Minibinder design against archaeal inosine-5'-monophosphate dehydrogenase

Target sequence, possibly a single domain of the enzyme: MILTADDLKDLRLRTGRTQADLAAEIGVSQSYIARLESGSLDPKLSLVKKIVDVLTGRTGKLCLEIMTADPVTIAAREVVSTAVSLMRENNYSQLPVLRGTQVVGIITEWDVIQNLQHNLHEISVEAVMSPSGALMVDENTSVDVIIPLFENYQAVLVQNQGRLQGIITRSDLLKLI

Starting binder sequence: SVEEEIFEFLFDILRKNIEKVKKGEASKKERENMTKMRELIVEGVKVYKKSQPELYEELLKKAEELRKVLEEAAQ

Predicted structure:
Amino acid sequence: MILTADDLKDLRLRTGRTQADLAAEIGVSQSYIARLESGSLDPKLSLVKKIVDVLTGRTGKLCLEIMTADPVTIAAREVVSTAVSLMRENNYSQLPVLRGTQVVGIITEWDVIQNLQHNLHEISVEAVMSPSGALMVDENTSVDVIIPLFENYQAVLVQNQGRLQGIITRSDLLKLI
Amino acid sequence: SVEEEIFEFLFDILRKNIEKVKKGEASKKERENMTKMRELIVEGVKVYKKSQPELYEELLKKAEELRKVLEEAAQ
């Protein structure tokens, strides 16, 4: 999709902003916005993105800026009772599960509760955990991209070059307020 | 014991959720989930009835106390 000068003007007007309002938020002159909207100016793509971000209410924050770094993890072959101890000691409601260096899932409080009929000293984390796969994002991913994922996920894992770097929970998103 | 630590962890989860109900902050789904959670915890406690009867009785008593508190909070 290609945004035109008219598209940007329409977007600004839908938010109730004047050209001066937008100019102040972006750090340019009002006359710059007027020329941009008239089509007499060909703006850099980075400026267009900044304008769209402001007009759509995007935060501009990256996952690495809000994540809990170096989260406590548990190996997939460990027993569930060890996961409970780690959650309790660290006041966590979930843990990333690793096999070697690879994230293979997340174990949660609900996973523990749903498996109490087993001997938690004997049953492995991988036997009860929730698989992850789609929960990994790059540390430089915009927070705005991940917000909708929390409709269906309790946490999002943050990686750099395939290595787990952090975790973002709903409570971490509240720090943006 | 490890079993005591596990069940204290679970009871703390229930207590936190009961506080949400008392404040009127729990949805209908969250309230239903708490009832199911308590039922699952009671089933888990039953695993110890034969092997650790003193622990079993203690844990059942705590689960029943939390049932009453949850019912009162829901009214």

The site is a largely helical surface of the target. From the binder's first helix, I6, F9, L10 and I13 cover target residues V84, M87, R88, E109, I113, L116 and L120. From its second helix, N33, M37 and L40 lie against the target's W110 and I113. The binder has 75 residues, so any higher residue number belongs to the target.

All structures and effects on binding described here are computed, not measured. Each step makes swaps in the parent sequence, the best design so far, and is compared with it.

Step 1. F9→Y/L40→I. Binder F9 rests against target V84, M87, R88 and E109, and L40 against I113. Predicted binding is weaker. Y9 hydrogen-bonds to E109 but leaves M87, I40 moves from I113 to Q114, and the binder shifts. The new polar bond may not repay the lost nonpolar packing, though either swap could be responsible.

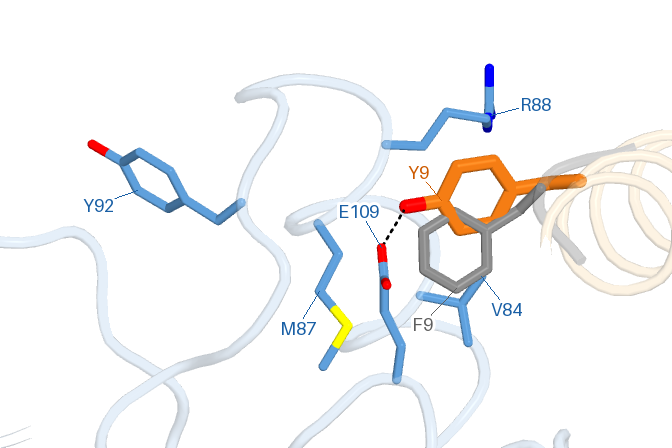
F9→Y beside target V84, M87, R88, Y92 and E109, with the old side chain gray, the new one orange and target residues blue. These views use one predicted model apiece and draw its polar contacts as dashes; the text counts only contacts that most of the models share.

Step 2. F9→Y/G44→A. F9 sits between the target's V84, M87, R88 and E109, while G44 only grazes L116. Predicted affinity falls sharply. A44 now presses on L116, and Y9 keeps only V84 and R88. The binder moves, linking K16 to target S93 and E109 but parting L10 from I113. The added methyl or hydroxyl may push the helices out of their seat.

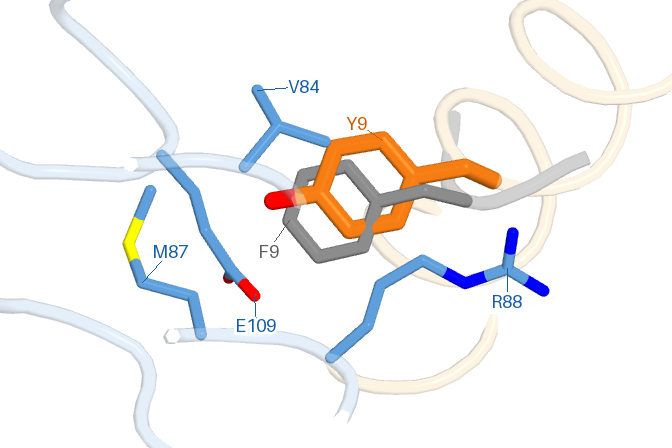
F9→Y with target V84, M87, R88 and E109.

Step 3. F9→E. This replaces only the ring that contacts target V84, M87, R88 and E109. The swap is expected to reduce affinity greatly, and no reliable binding pose emerges. Glutamate probably fails because it brings charge to a partly nonpolar patch, next to the like-charged E109.

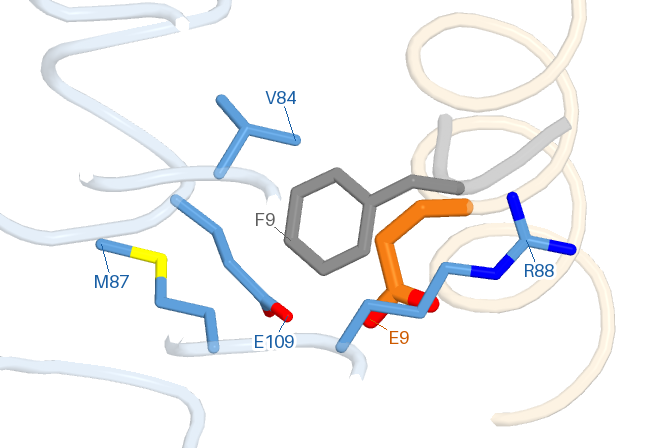
F9→E with target V84, M87, R88 and E109.

Step 4. L10→Y/G44→V. Binder L10 lies on target I113 and L116, and G44 just reaches L116. Predicted binding is much weaker, and the binder cannot be placed with confidence. Both replacements add bulk near L116, so crowding is plausible, but their effects cannot be separated.

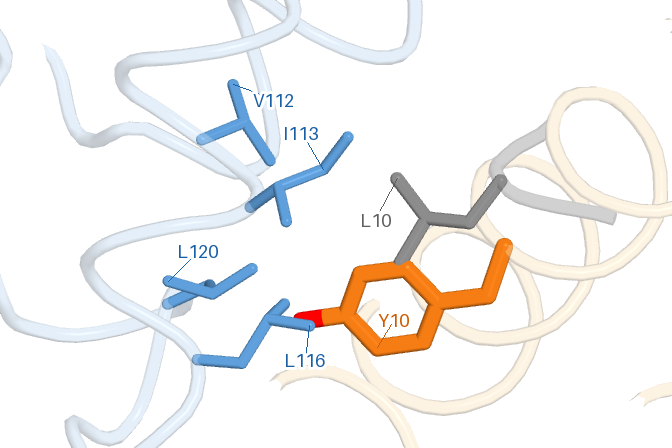
L10→Y overlaid on the parent's pose, with target V112, I113, L116 and L120.

Step 5. F9→G/L40→Y. The old residues cover the target's V84, M87, R88 and E109 (F9) and I113 (L40). Together the swaps are predicted to weaken binding. Y40 spreads over W110, I113 and Q114, whereas G9 hardly reaches R88. In the shifted pose, binder D12 forms a salt bridge with R88 and L10 leaves I113. Losing the ring at position 9 is the likelier cost.

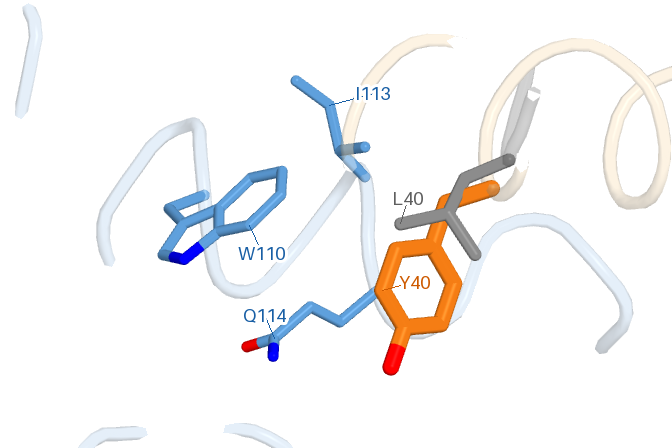
L40→Y with target W110, I113 and Q114.

Step 6. M37→R/Y48→K. Binder M37 leans on target W110 and I113, and Y48 has no lasting target contact. Predicted affinity rises, and this design becomes the parent sequence. R37 keeps methionine's contacts and adds a salt bridge to E109, while K48 stays clear of the target. Binder E5 also picks up S85 and R88, and F7 picks up L116. A long chain with a positive tip seems suited to a nonpolar surface bordered by an acid, although the two swaps are not tested apart.

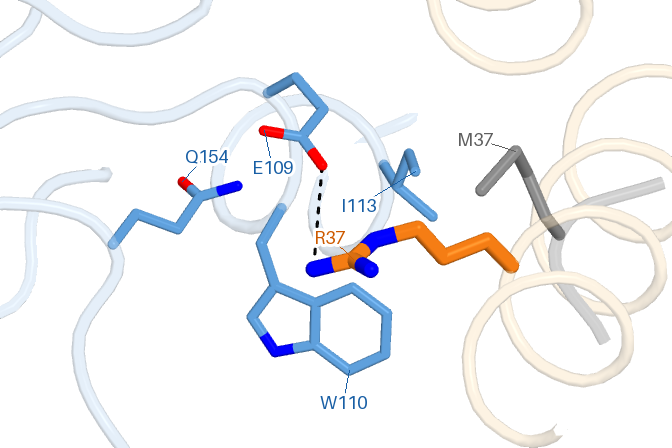
M37→R with target E109, W110, I113 and Q154.

Step 7. R37→K. Binder R37 pairs with target E109 and lies along W110 and I113. Predicted binding is stronger, so K37 is carried forward along with K48. Lysine retains these interactions and also packs against E109. Binder N33 settles on W110, while L10 loses touch with E109. The slimmer side chain may fit this space more closely while supplying the same charge.

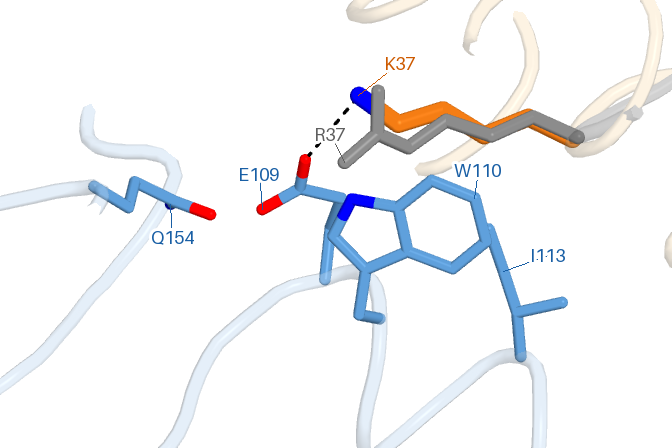
R37→K with target E109, W110, I113 and Q154.

Step 8. L10→N/L40→Q. In the parent sequence, L10 contacts target V112, I113 and L116, and L40 contacts I113. The pair is expected to reduce affinity severely. No dependable pose is found. Both swaps put polar amides against aliphatic target residues, probably eroding the hydrophobic center of the interface.

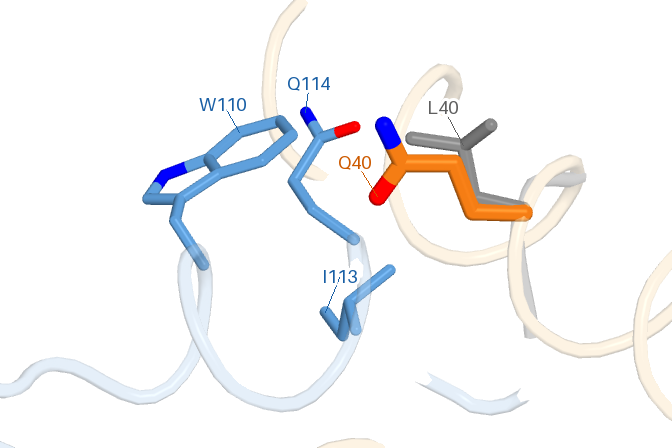
L40→Q overlaid on the parent's pose, with target W110, I113 and Q114.

Step 9. F9→L/K36→R. F9 occupies the target patch of V84, M87, R88 and E109, and K36 runs along W110. Predicted affinity is about the same, and the parent sequence stays. L9 holds V84 and R88, R36 only brushes W110, and binder N33 leaves W110. A sizeable nonpolar side chain appears to be enough at position 9, even without a ring.

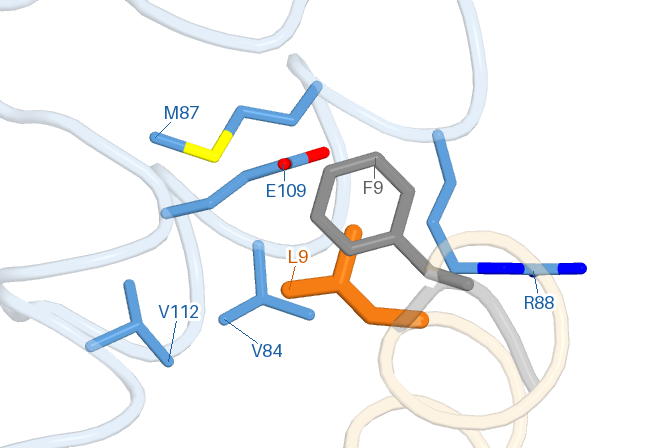
F9→L with target V84, M87, R88, E109 and V112, the old binder overlaid on the new pose.

Step 10. F9→D. The ring against target V84, M87, R88 and E109 is the only thing changed. Predicted affinity falls steeply. D9 touches V84 and forms a salt bridge with R88, but gives up M87 and E109. Leucine loses the same contacts with little apparent cost, which suggests that the trouble is aspartate's charge and poor nonpolar coverage.

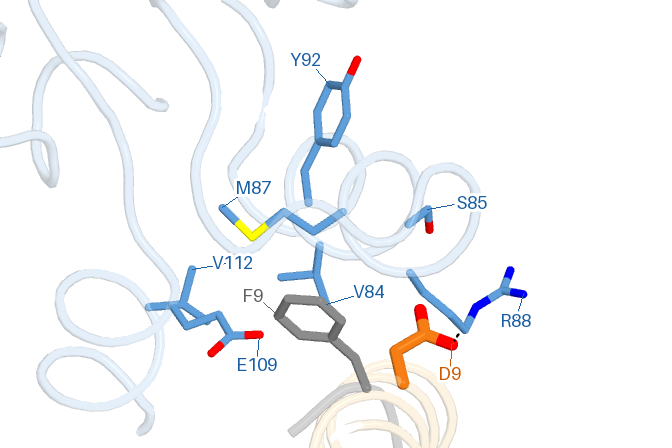
F9→D with target V84, M87, R88 and E109 among the surrounding residues.

Step 11. F9→K/K16→H. Binder F9 covers target V84, M87, R88 and E109, and K16 hydrogen-bonds to N91. This combination is predicted to weaken binding greatly. K9 pairs with E109 and bonds to the backbone of Y92, but abandons V84 and M87. H16 makes no steady contact. Binder K37 loses its own salt bridge to E109, and N33 and K36 leave W110. The new lysine may compete with K37 for the same acid, and losing N91 may add to the cost.

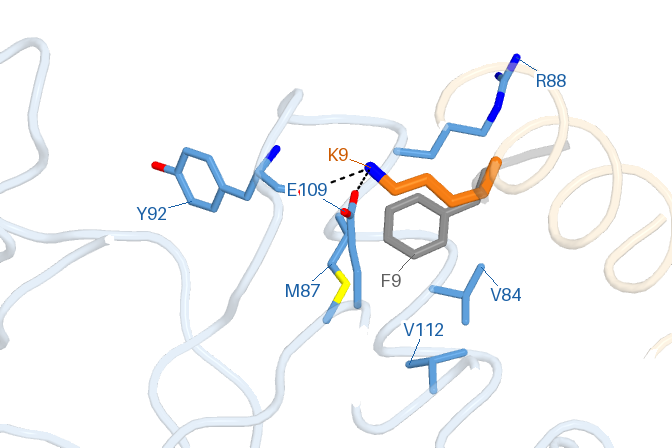
F9→K with target V84, M87, R88, Y92, E109 and V112.

Step 12. E5→Q/E25→F. Binder E5 touches and hydrogen-bonds to target S85, while E25 sits in a loop without steady target contact. Predicted binding barely changes, and neither swap is kept. Q5 bonds to R88 instead, and F25 does not engage the target. Binder K48 gains L116 as N33 loses W110. These look like roughly even trades.

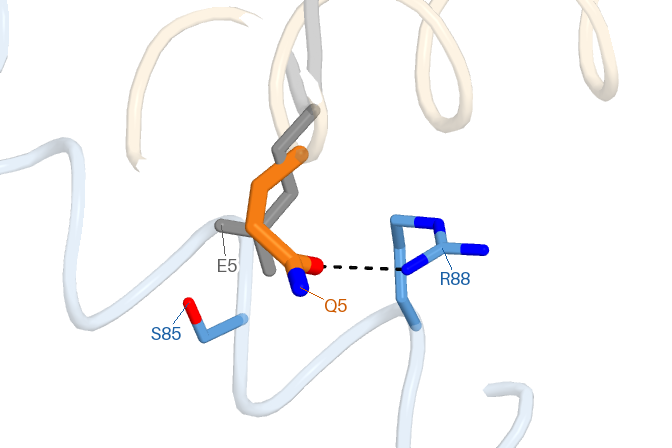
E5→Q with target S85 and R88.

Step 13. F9→A/D12→Q. F9 spans the target's V84, M87, R88 and E109, and D12 only skims R88. Predicted binding is far weaker. A9 and Q12 both contact R88, and the binder shifts, taking I13 from E109 to M87 and R88. Alanine probably leaves the patch underfilled. The contacts do not explain why this fares worse against its parent than the glycine design in step 5.

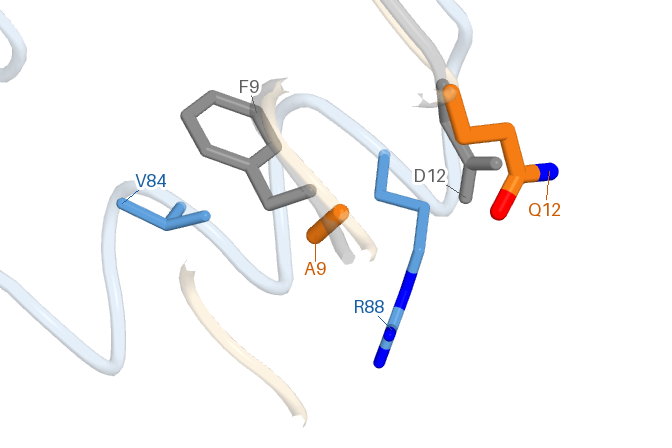
F9→A/D12→Q with target V84 and R88, the old binder overlaid on the new pose.

Step 14. E5→Q/E25→Y. E5 has its hydrogen bond to target S85, and E25 has no regular partner on the target. Predicted affinity holds level, leaving the parent sequence in place. Q5 is now only loosely near V84, S85 and R88, and Y25 makes no lasting contact. The S85 bond therefore seems dispensable.

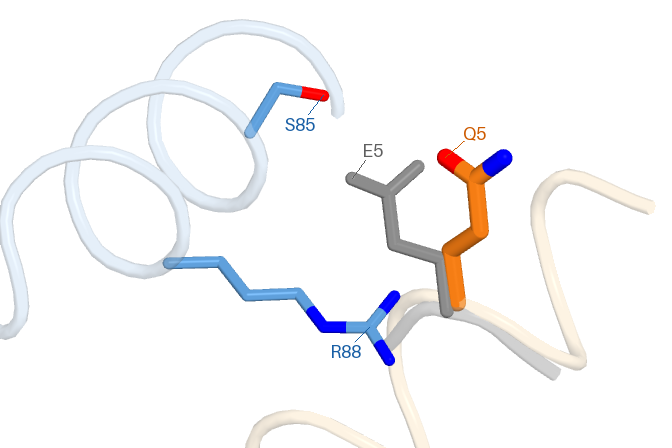
E5→Q with target S85 and R88.

Step 15. E54→K. Binder E54, in the third helix, has no stable contact with the target. The charge reversal is expected to leave affinity essentially unchanged and is not kept. K54 makes no contact either, so the position is probably too remote to matter.

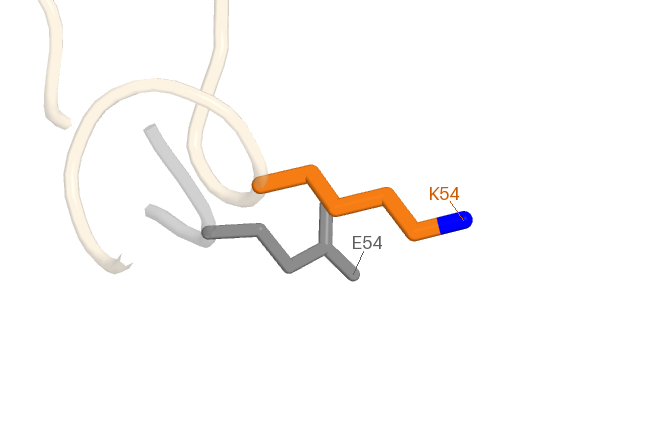
E54→K, with no target residue near enough to draw.

Step 16. L40→Y. Binder L40 rests on target I113. Predicted binding is comparable, and the parent sequence stands. Y40 keeps I113 and adds W110 and Q114, while N33 slips off W110. Tyrosine is tolerated without a gain, which supports the inference that F9→G causes the loss in step 5.

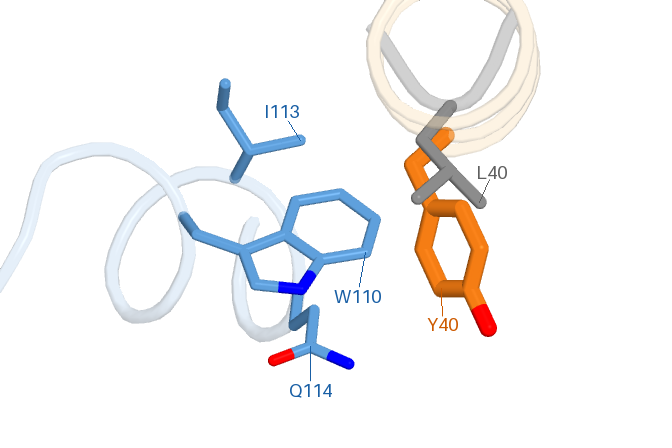
L40→Y with target W110, I113 and Q114.

Step 17. F7→R. Binder F7 lies against target L116. There is little change in predicted affinity, and the swap is not kept. R7 has no steady target contact, and N33 again leaves W110. Both lost contacts appear to be peripheral.

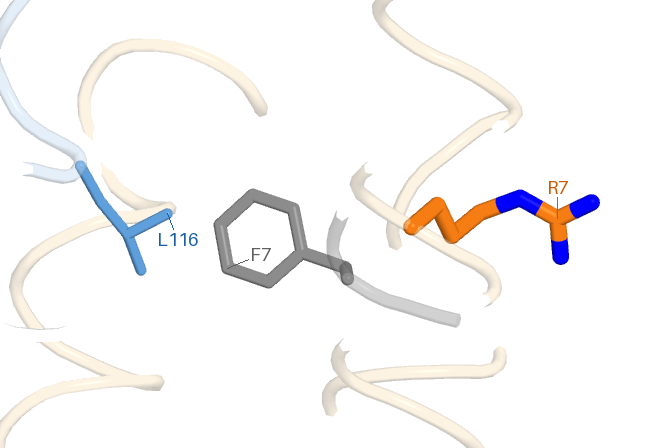
F7→R with target L116.

The best design is the one from step 7, carrying M37→K/Y48→K relative to the start. Its predicted binding is much stronger than that of the starting binder, and its interface is modelled with confidence.

Final binder sequence: SVEEEIFEFLFDILRKNIEKVKKGEASKKERENMTKKRELIVEGVKVKKKSQPELYEELLKKAEELRKVLEEAAQ

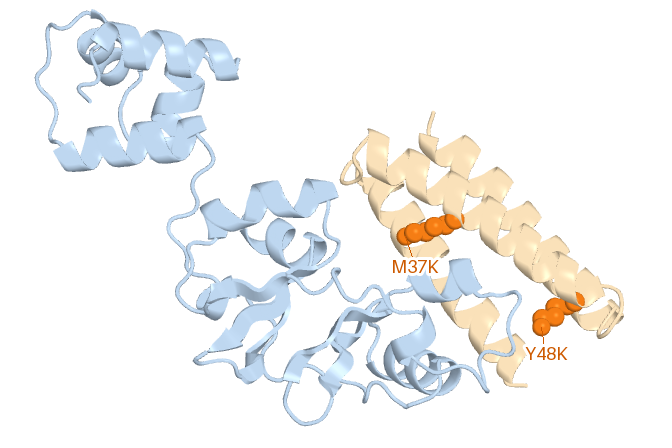
The final complex, with the target pale blue, the binder pale orange and the side chains that differ from the start as orange spheres.

For this target, the predictions favor nonpolar packing with a well-placed positive charge beside it. Binder position 9 needs a sizeable hydrophobic side chain against target V84 and R88: phenylalanine, which also reaches M87, or apparently leucine. Position 37 does best with lysine, whose chain lies on W110 and I113 while its tip pairs with E109. Leucine at 10 and leucine or tyrosine at 40 suit the surface around I113, although the evidence for position 10 comes only from paired swaps. Binder positions 5, 7, 25 and 54 tolerate the replacements tried, with no predicted gain.

The predictions argue against acids at position 9, even when one can pair with R88. Designs with lysine, tyrosine, alanine or glycine there also have weaker predicted binding, each alongside another swap. On similarly paired evidence, it is safest to avoid polar amides at 10 and 40, and added bulk at 10 and 44 near the target's L116.